Biochemist: The target is a RelE/ParE family toxin from a type II toxin-antitoxin system of Roseateles.

Its sequence is: MRFALSTQAFHDLAAILDRIRAENPLAAERYGRLFRRTFGTLAAMPGIGTRADGAGTLEFTFQRNYRIVYRPAGSTIWITRVVHVARMRSHALGSG

The starting minibinder, 81 residues long, is: MSEEEKKNFIVFGEEDGEEFDKFMDLGIQLVRIRRELLAKKNVEELEKKLEKIFAESAKYSSLEEILEELEKLVEKGKKLI

Here is the predicted structure of the unmutated complex.
Amino acid sequence: MRFALSTQAFHDLAAILDRIRAENPLAAERYGRLFRRTFGTLAAMPGIGTRADGAGTLEFTFQRNYRIVYRPAGSTIWITRVVHVARMRSHALGSG
Amino acid sequence: MSEEEKKNFIVFGEEDGEEFDKFMDLGIQLVRIRRELLAKKNVEELEKKLEKIFAESAKYSSLEEILEELEKLVEKGKKLI
Repeated sequence: MRFALSTQAFHDLAAILDRIRAENPLAAERYGRLFRRTFGTLAAMPGIGTRADGAGTLEFTFQRNYRIVYRPAGSTIWITRVVHVARMRSHALGSG
Repeated sequence: MSEEEKKNFIVFGEEDGEEFDKFMDLGIQLVRIRRELLAKKNVEELEKKLEKIFAESAKYSSLEEILEELEKLVEKGKKLI
């Protein structure tokens, strides 16, 4: 099972990990491993993502803060973006 | 996905964990270099070279060769700062 990163997904993920590293270098290492593990899981079970815009494009929310955008094709998932979801903590006023 | 749609990707398998870790460390260095060069309006060469590495990724014999090219790009980027 394989995963592939586009140039833009590489930039997306690197910027995320750089931001985390500025706060806590050990956390950046943990997140790097968690992303890799998640990509492996998506490669093994590509259908756990939800349908996104565009034919054949799926998305999967990681840690409530990141959206992995990918297309499964053959035994590989093709990751096109890793989007930082706007940091909106659960709105306390919206309870639910 | 067509062969055209698969352009500009780098592929990782289950046994490439160490290579992925190095790939992302080089990515973090490039993001920082890109940020410095963008502030000086001097980022175009770096981005063009990076796109070329991705576009030609299938021509390399191994991930190690791709990582070597990324290391050279990081070193070049540091000199442009």

What does the site look like?

Structural biologist: The target offers a strand edge from Arg2 to Ser6, with Trp78 nearby, and a helical surface where Phe10, Leu17 and Phe39 lie among charged residues. All structures and binding effects here are inferred by computation, not measured. Each variant is compared with the template, the best binder so far.

Biochemist: What does p.Ile10Val do?

Structural biologist: Ile10, in the binder's strand, makes a backbone hydrogen bond with target Leu5. The swap is predicted to be neutral, so the template stays. Valine keeps that bond, probably because both branched residues suit a strand.

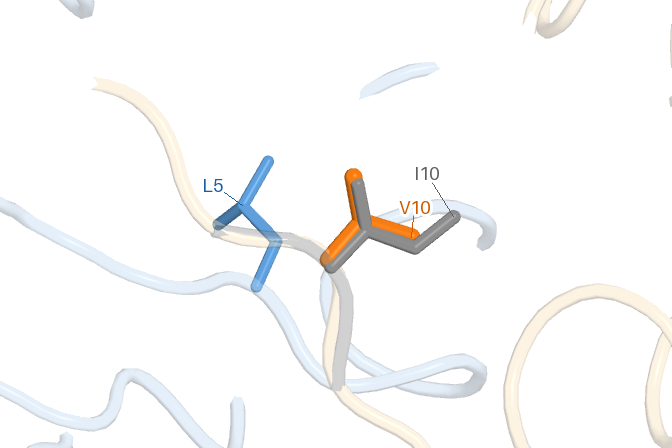
The p.Ile10Val swap beside target Leu5, with the old side chain gray, the new orange and the target blue. Here and below, any dashes link polar atoms that lie close in one sampled model; the text follows the consensus of the predictions, so the two can differ.

Biochemist: And p.Met1Lys/p.Arg32Glu/p.Arg35Ile?

Structural biologist: Binder Met1 rests against target Arg71, Ala73 and Trp78, while both first-helix arginines form salt bridges with target Asp18. The set is predicted to be neutral and is not kept. Lys1 and Ile35 lack lasting contacts. Glu32 sits near the like-charged Asp18 but takes over target Arg21 from binder Asp25, so gains and losses may cancel.

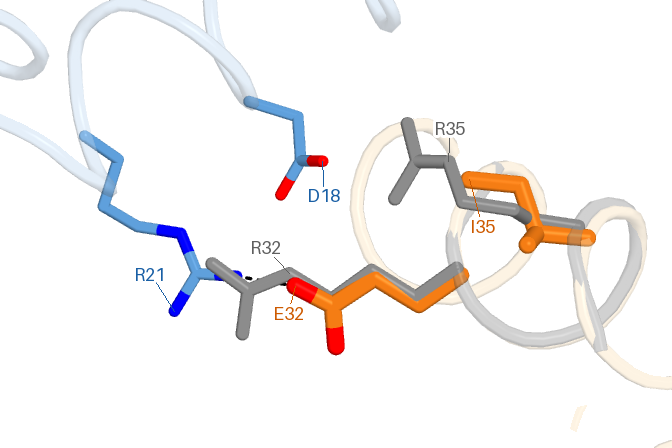
The p.Arg32Glu/p.Arg35Ile swaps with target Asp18 and Arg21.

Biochemist: What about p.Leu38Lys?

Structural biologist: Leu38, in the first helix, has no stable contact with the target. The swap is predicted to be beneficial, and this becomes the template. Lysine makes none either, but binder Arg34 gains a hydrogen bond to target His11, while binder Val31 and Leu50 lose some contacts. The benefit seems indirect.

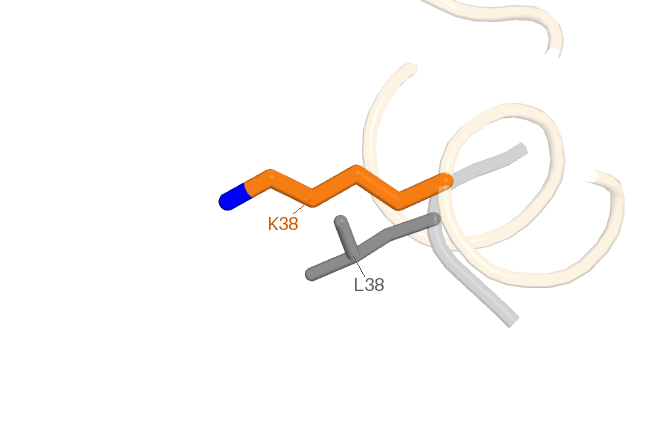
The p.Leu38Lys swap, with no target residue near enough to draw.

Biochemist: How does p.Leu26Asn fare?

Structural biologist: This first-helix leucine also lies off the interface. Replacing it is predicted to be strongly deleterious. Asparagine finds no partner on the target, and among other shifts, binder Phe23 and Leu30 leave target Phe10. Leu26 may support the fold that positions them.

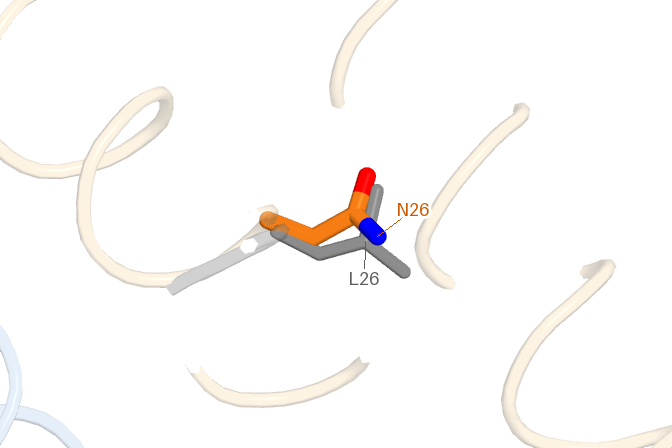
The p.Leu26Asn swap, with no target residue in drawing range.

Biochemist: And p.Asn8His/p.Asp25Glu/p.Glu65Asp?

Structural biologist: Loop residue Asn8 bonds backbone to backbone with target Thr7, Asp25 pairs with target Arg21, and Glu65 is outside the interface. Together the swaps are predicted to be deleterious. Glu25 keeps the salt bridge and Asp65 stays apart, but His8 only grazes the target. The lost backbone bond is a plausible cause.

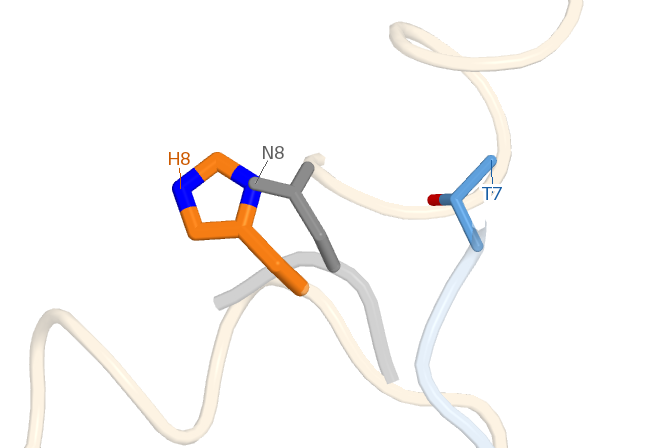
The p.Asn8His swap beside target Thr7.

Biochemist: What happens with p.Gly17Ala/p.Val31Phe/p.Leu80Ala?

Structural biologist: In the first helix, Gly17 brushes target Arg36 and Val31 meets target Ala14 and Asp18. Leu80, in the third, has no regular target partner. This variant is predicted to be beneficial and becomes the template. Ala17 now rests on Arg36, Phe31 covers target Ala15 and Asp18, and Ala80 stays apart. A steadier helix and fuller packing could both help, though no swap can be credited alone.

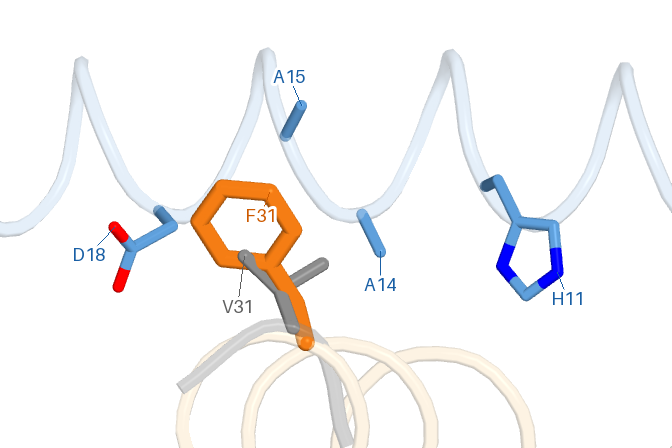
The p.Val31Phe swap with target His11, Ala14, Ala15 and Asp18.

Biochemist: And p.Val11Ile/p.Phe12Tyr/p.Arg34Ser?

Structural biologist: On the strand, Val11 touches target Arg2 and Ala4, and Phe12 pairs with target Phe3. Arg34 bonds to target His11. The combination is predicted to be deleterious. Both strand positions keep their partners and add contacts, but Ser34 loses His11, and binder Phe23 and Leu30 slip off target Phe10. Those losses probably outweigh the gains.

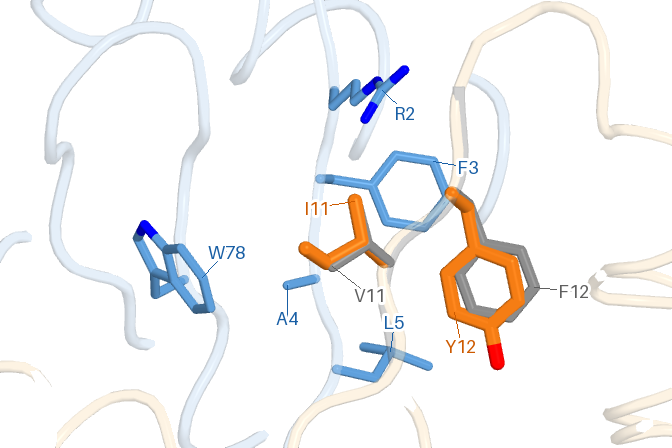
The p.Val11Ile/p.Phe12Tyr swaps with target Arg2 through Leu5 and Trp78.

Biochemist: What of p.Ala17Val/p.Phe20Leu/p.Arg35Ile?

Structural biologist: Ala17 touches target Arg36, Phe20 nestles among target Phe3, Leu5, Arg36 and Phe39, and Arg35 pairs with target Asp18. The predicted effect is neutral, leaving the template unchanged. Val17 keeps Arg36, Leu20 retains only Phe3 and Arg36, and Ile35 loses the bridge. The contacts don't explain this tolerance.

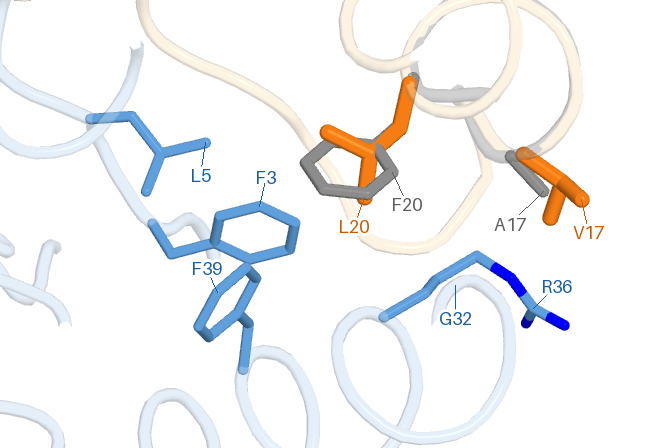
The p.Ala17Val/p.Phe20Leu swaps with target Phe3, Leu5, Arg36 and Phe39.

Biochemist: And p.Phe12Glu/p.Ala17Phe/p.Arg34Lys?

Structural biologist: The old residues meet target Phe3, Arg36 and His11, respectively. This set is predicted to be strongly deleterious. All those partners remain, so the reason is uncertain. A charge against the nonpolar Phe3 may be costly, as may bulk at binder position 17.

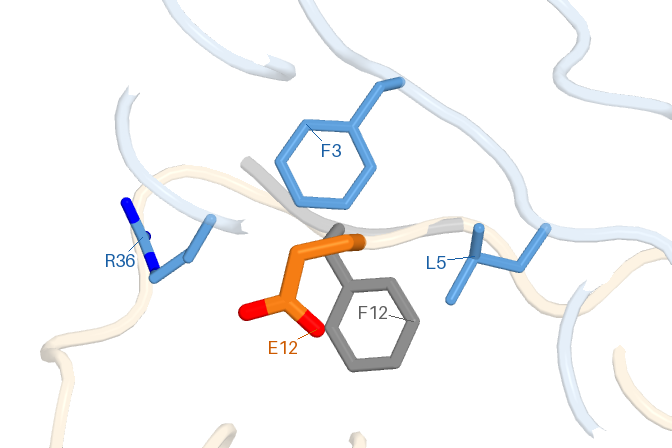
The p.Phe12Glu swap with target Phe3, Leu5 and Arg36.

Biochemist: How about p.Glu14Pro?

Structural biologist: Glu14 sits in a loop and just skims target Met1. Proline is predicted to be neutral and is not adopted. Its contact is equally faint, and the loop apparently accepts its rigidity.

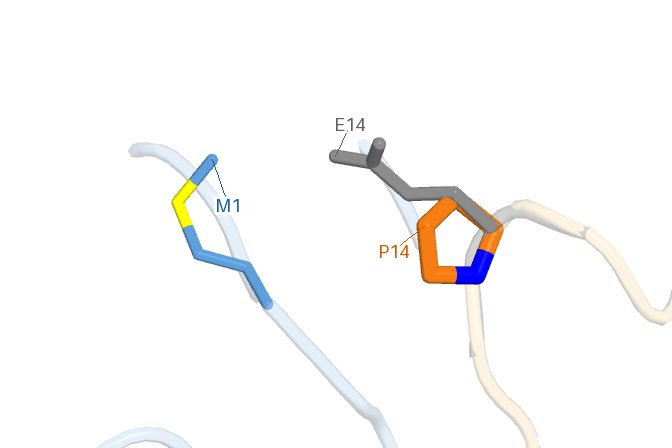
The p.Glu14Pro swap near target Met1.

Biochemist: What does p.Leu30Tyr do?

Structural biologist: Leu30 leans from the first helix onto target Phe10. The swap is predicted to be strongly deleterious. Tyrosine loses that contact, and binder Arg34 lets go of target His11. The larger, polar-tipped ring probably fits this space poorly.

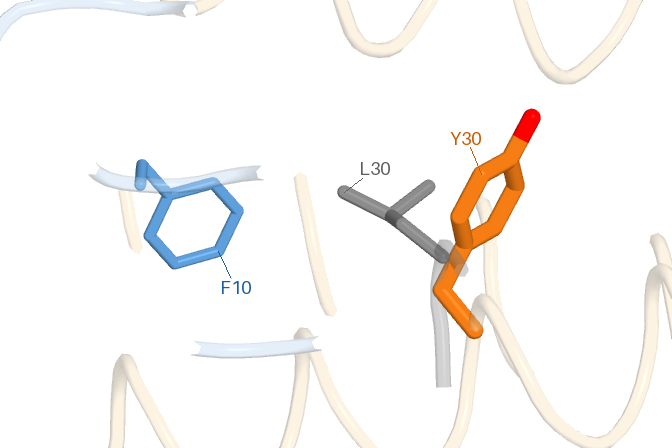
The p.Leu30Tyr swap beside target Phe10.

Biochemist: And p.Phe9Val/p.Gly27Asp/p.Phe31Gln?

Structural biologist: Strand residue Phe9 spans target Ala4, Leu5, Ser6, Trp78 and Thr80. Gly27 grazes target Phe10 and Ala14, and Phe31 covers target Ala15 and Asp18. A strongly deleterious effect is predicted. Val9 reaches only Ala4 and Trp78, and Gln31 disengages. Asp27 bonds to target His11 but presses a charge against Phe10 and Ala14. Both that charge and the lost packing could hurt.

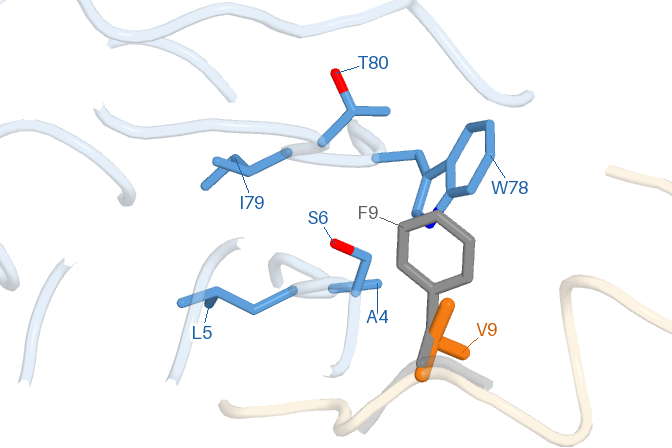
The p.Phe9Val swap with target Ala4, Leu5, Ser6, Trp78 and Thr80.

Biochemist: What about p.Phe12Trp/p.Phe23His/p.Phe54Leu?

Structural biologist: Phe12 lies against target Phe3, Phe23 against target Phe10, and Phe54, from the second helix, against target Ser6, Thr7 and Phe10. The variant is predicted to be strongly deleterious. Trp12 and His23 keep their partners, but Leu54 disengages and binder Leu30 loses Phe10. The nonpolar cluster around that ring seems weakened.

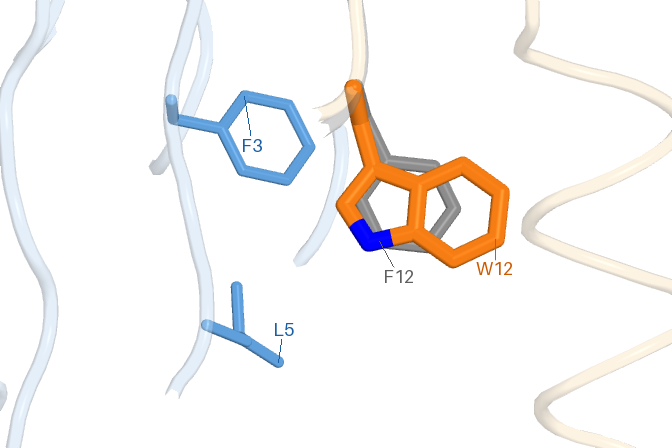
The p.Phe12Trp swap with target Phe3 and Leu5.

Biochemist: And p.Phe31Tyr/p.Arg34Tyr/p.Phe54Ile?

Structural biologist: Phe31 meets target Ala15 and Asp18, Arg34 bonds to target His11, and Phe54 covers target Ser6, Thr7 and Phe10. These swaps are predicted to be strongly deleterious. Both tyrosines touch His11, but the hydrogen bond disappears, and Ile54 reaches only Thr7. Either loss might contribute.

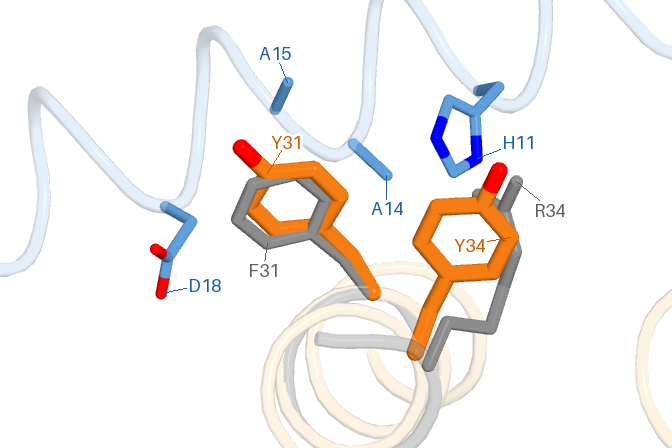
The p.Phe31Tyr/p.Arg34Tyr swaps with target His11, Ala14, Ala15 and Asp18.

Biochemist: How does p.Ala17Leu/p.Phe23Tyr/p.Glu51Asp fare?

Structural biologist: Ala17 touches target Arg36, Phe23 touches target Phe10, and Glu51 has no lasting contact in this template. The predicted result is strongly deleterious. Leu17 keeps Arg36, Tyr23 adds target Leu5, and Asp51 brushes target Thr7, while binder Met24 loses Phe10. The contacts explain little, though burying tyrosine's hydroxyl could be costly.

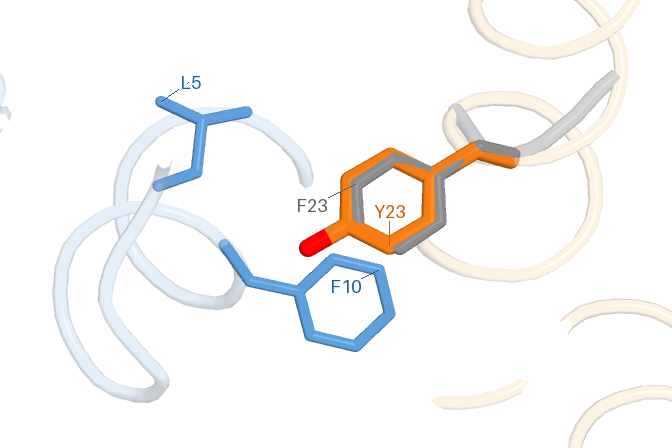
The p.Phe23Tyr swap with target Leu5 and Phe10.

Biochemist: What happens with p.Val11Ser?

Structural biologist: Val11 lies against target Arg2 and Ala4. Serine is predicted to be neutral, so valine stays. Ser11 keeps Ala4 and hydrogen bonds to Arg2, which also gains salt bridges with binder Glu15 and Asp16. Polar contacts may offset the lost packing.

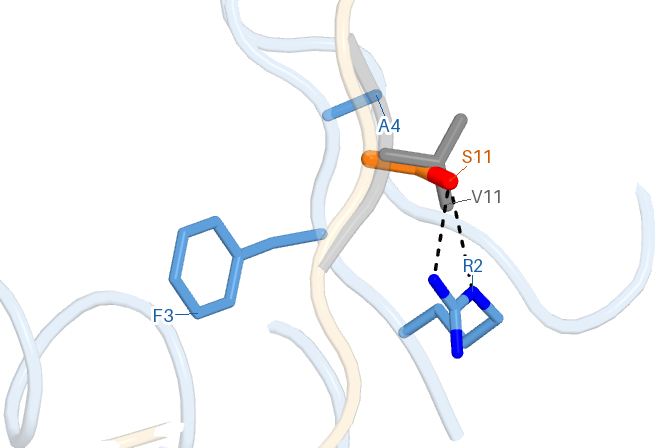
The p.Val11Ser swap with target Arg2, Phe3 and Ala4.

Biochemist: And p.Val11Glu/p.Ala17Gly/p.Phe31Ile?

Structural biologist: Val11 meets target Arg2 and Ala4, Ala17 target Arg36, and Phe31 target Ala15 and Asp18. This is predicted to be deleterious. Glu11 gains a salt bridge with Arg2, but Gly17 scarcely reaches Arg36, Ile31 touches only target Ala14, and binder Arg34 loses target His11. The helix's losses probably dominate.

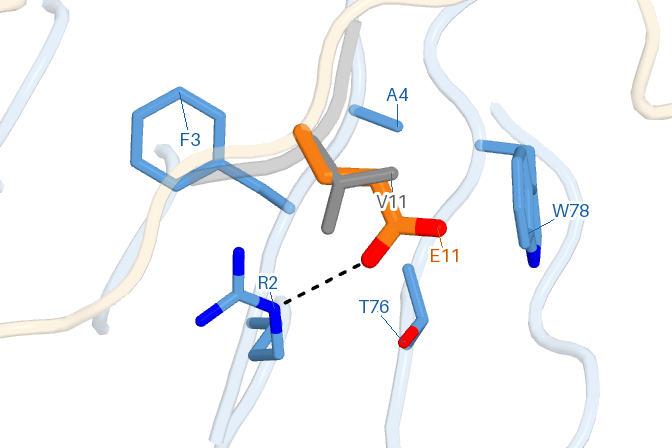
The p.Val11Glu swap with target Arg2, Ala4 and Trp78.

Biochemist: Which design is best overall?

Structural biologist: The template carrying p.Gly17Ala/p.Val31Phe/p.Leu38Lys/p.Leu80Ala. Together these are predicted to be strongly beneficial relative to the start, and the interface is modelled with confidence.

Its sequence is: MSEEEKKNFIVFGEEDAEEFDKFMDLGIQLFRIRRELKAKKNVEELEKKLEKIFAESAKYSSLEEILEELEKLVEKGKKAI

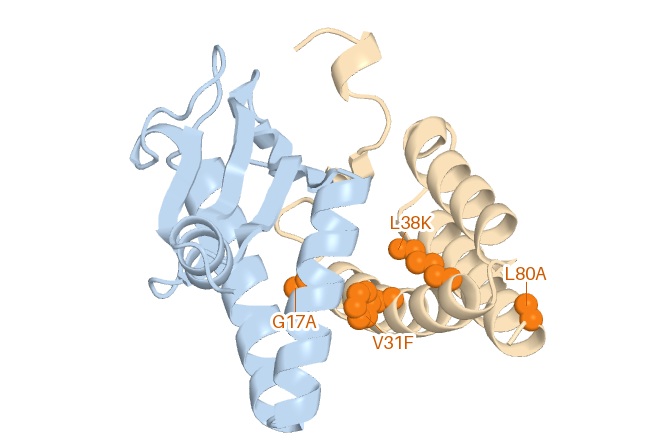
The final complex, with the target pale blue, the binder pale orange and side chains that differ from the start as orange spheres.

Biochemist: So what does this target want from a binder?

Structural biologist: The predictions favor backbone pairing of binder Asn8, Ile10 and Phe12 with target Thr7, Leu5 and Phe3, with phenylalanine at binder positions 9 and 12. They also favor surrounding target Phe10 with the binder's nonpolar Phe23, Met24, Leu30 and Phe54. Along the first helix, the preferred combination has a small Ala17, an aromatic Phe31, Arg34 bonding to target His11, and Lys38. Many of these preferences come from grouped swaps and remain tentative.

Binder positions 10, 11 and 14 tolerate some change, and the Arg35 salt bridge looks dispensable. The clearest predicted penalties are for tyrosine at binder position 30 and asparagine at 26, even though the latter lies off the interface. Shrinking binder Phe9 or Phe54, or placing polar groups against target Phe3 or Phe10, also appears unfavorable.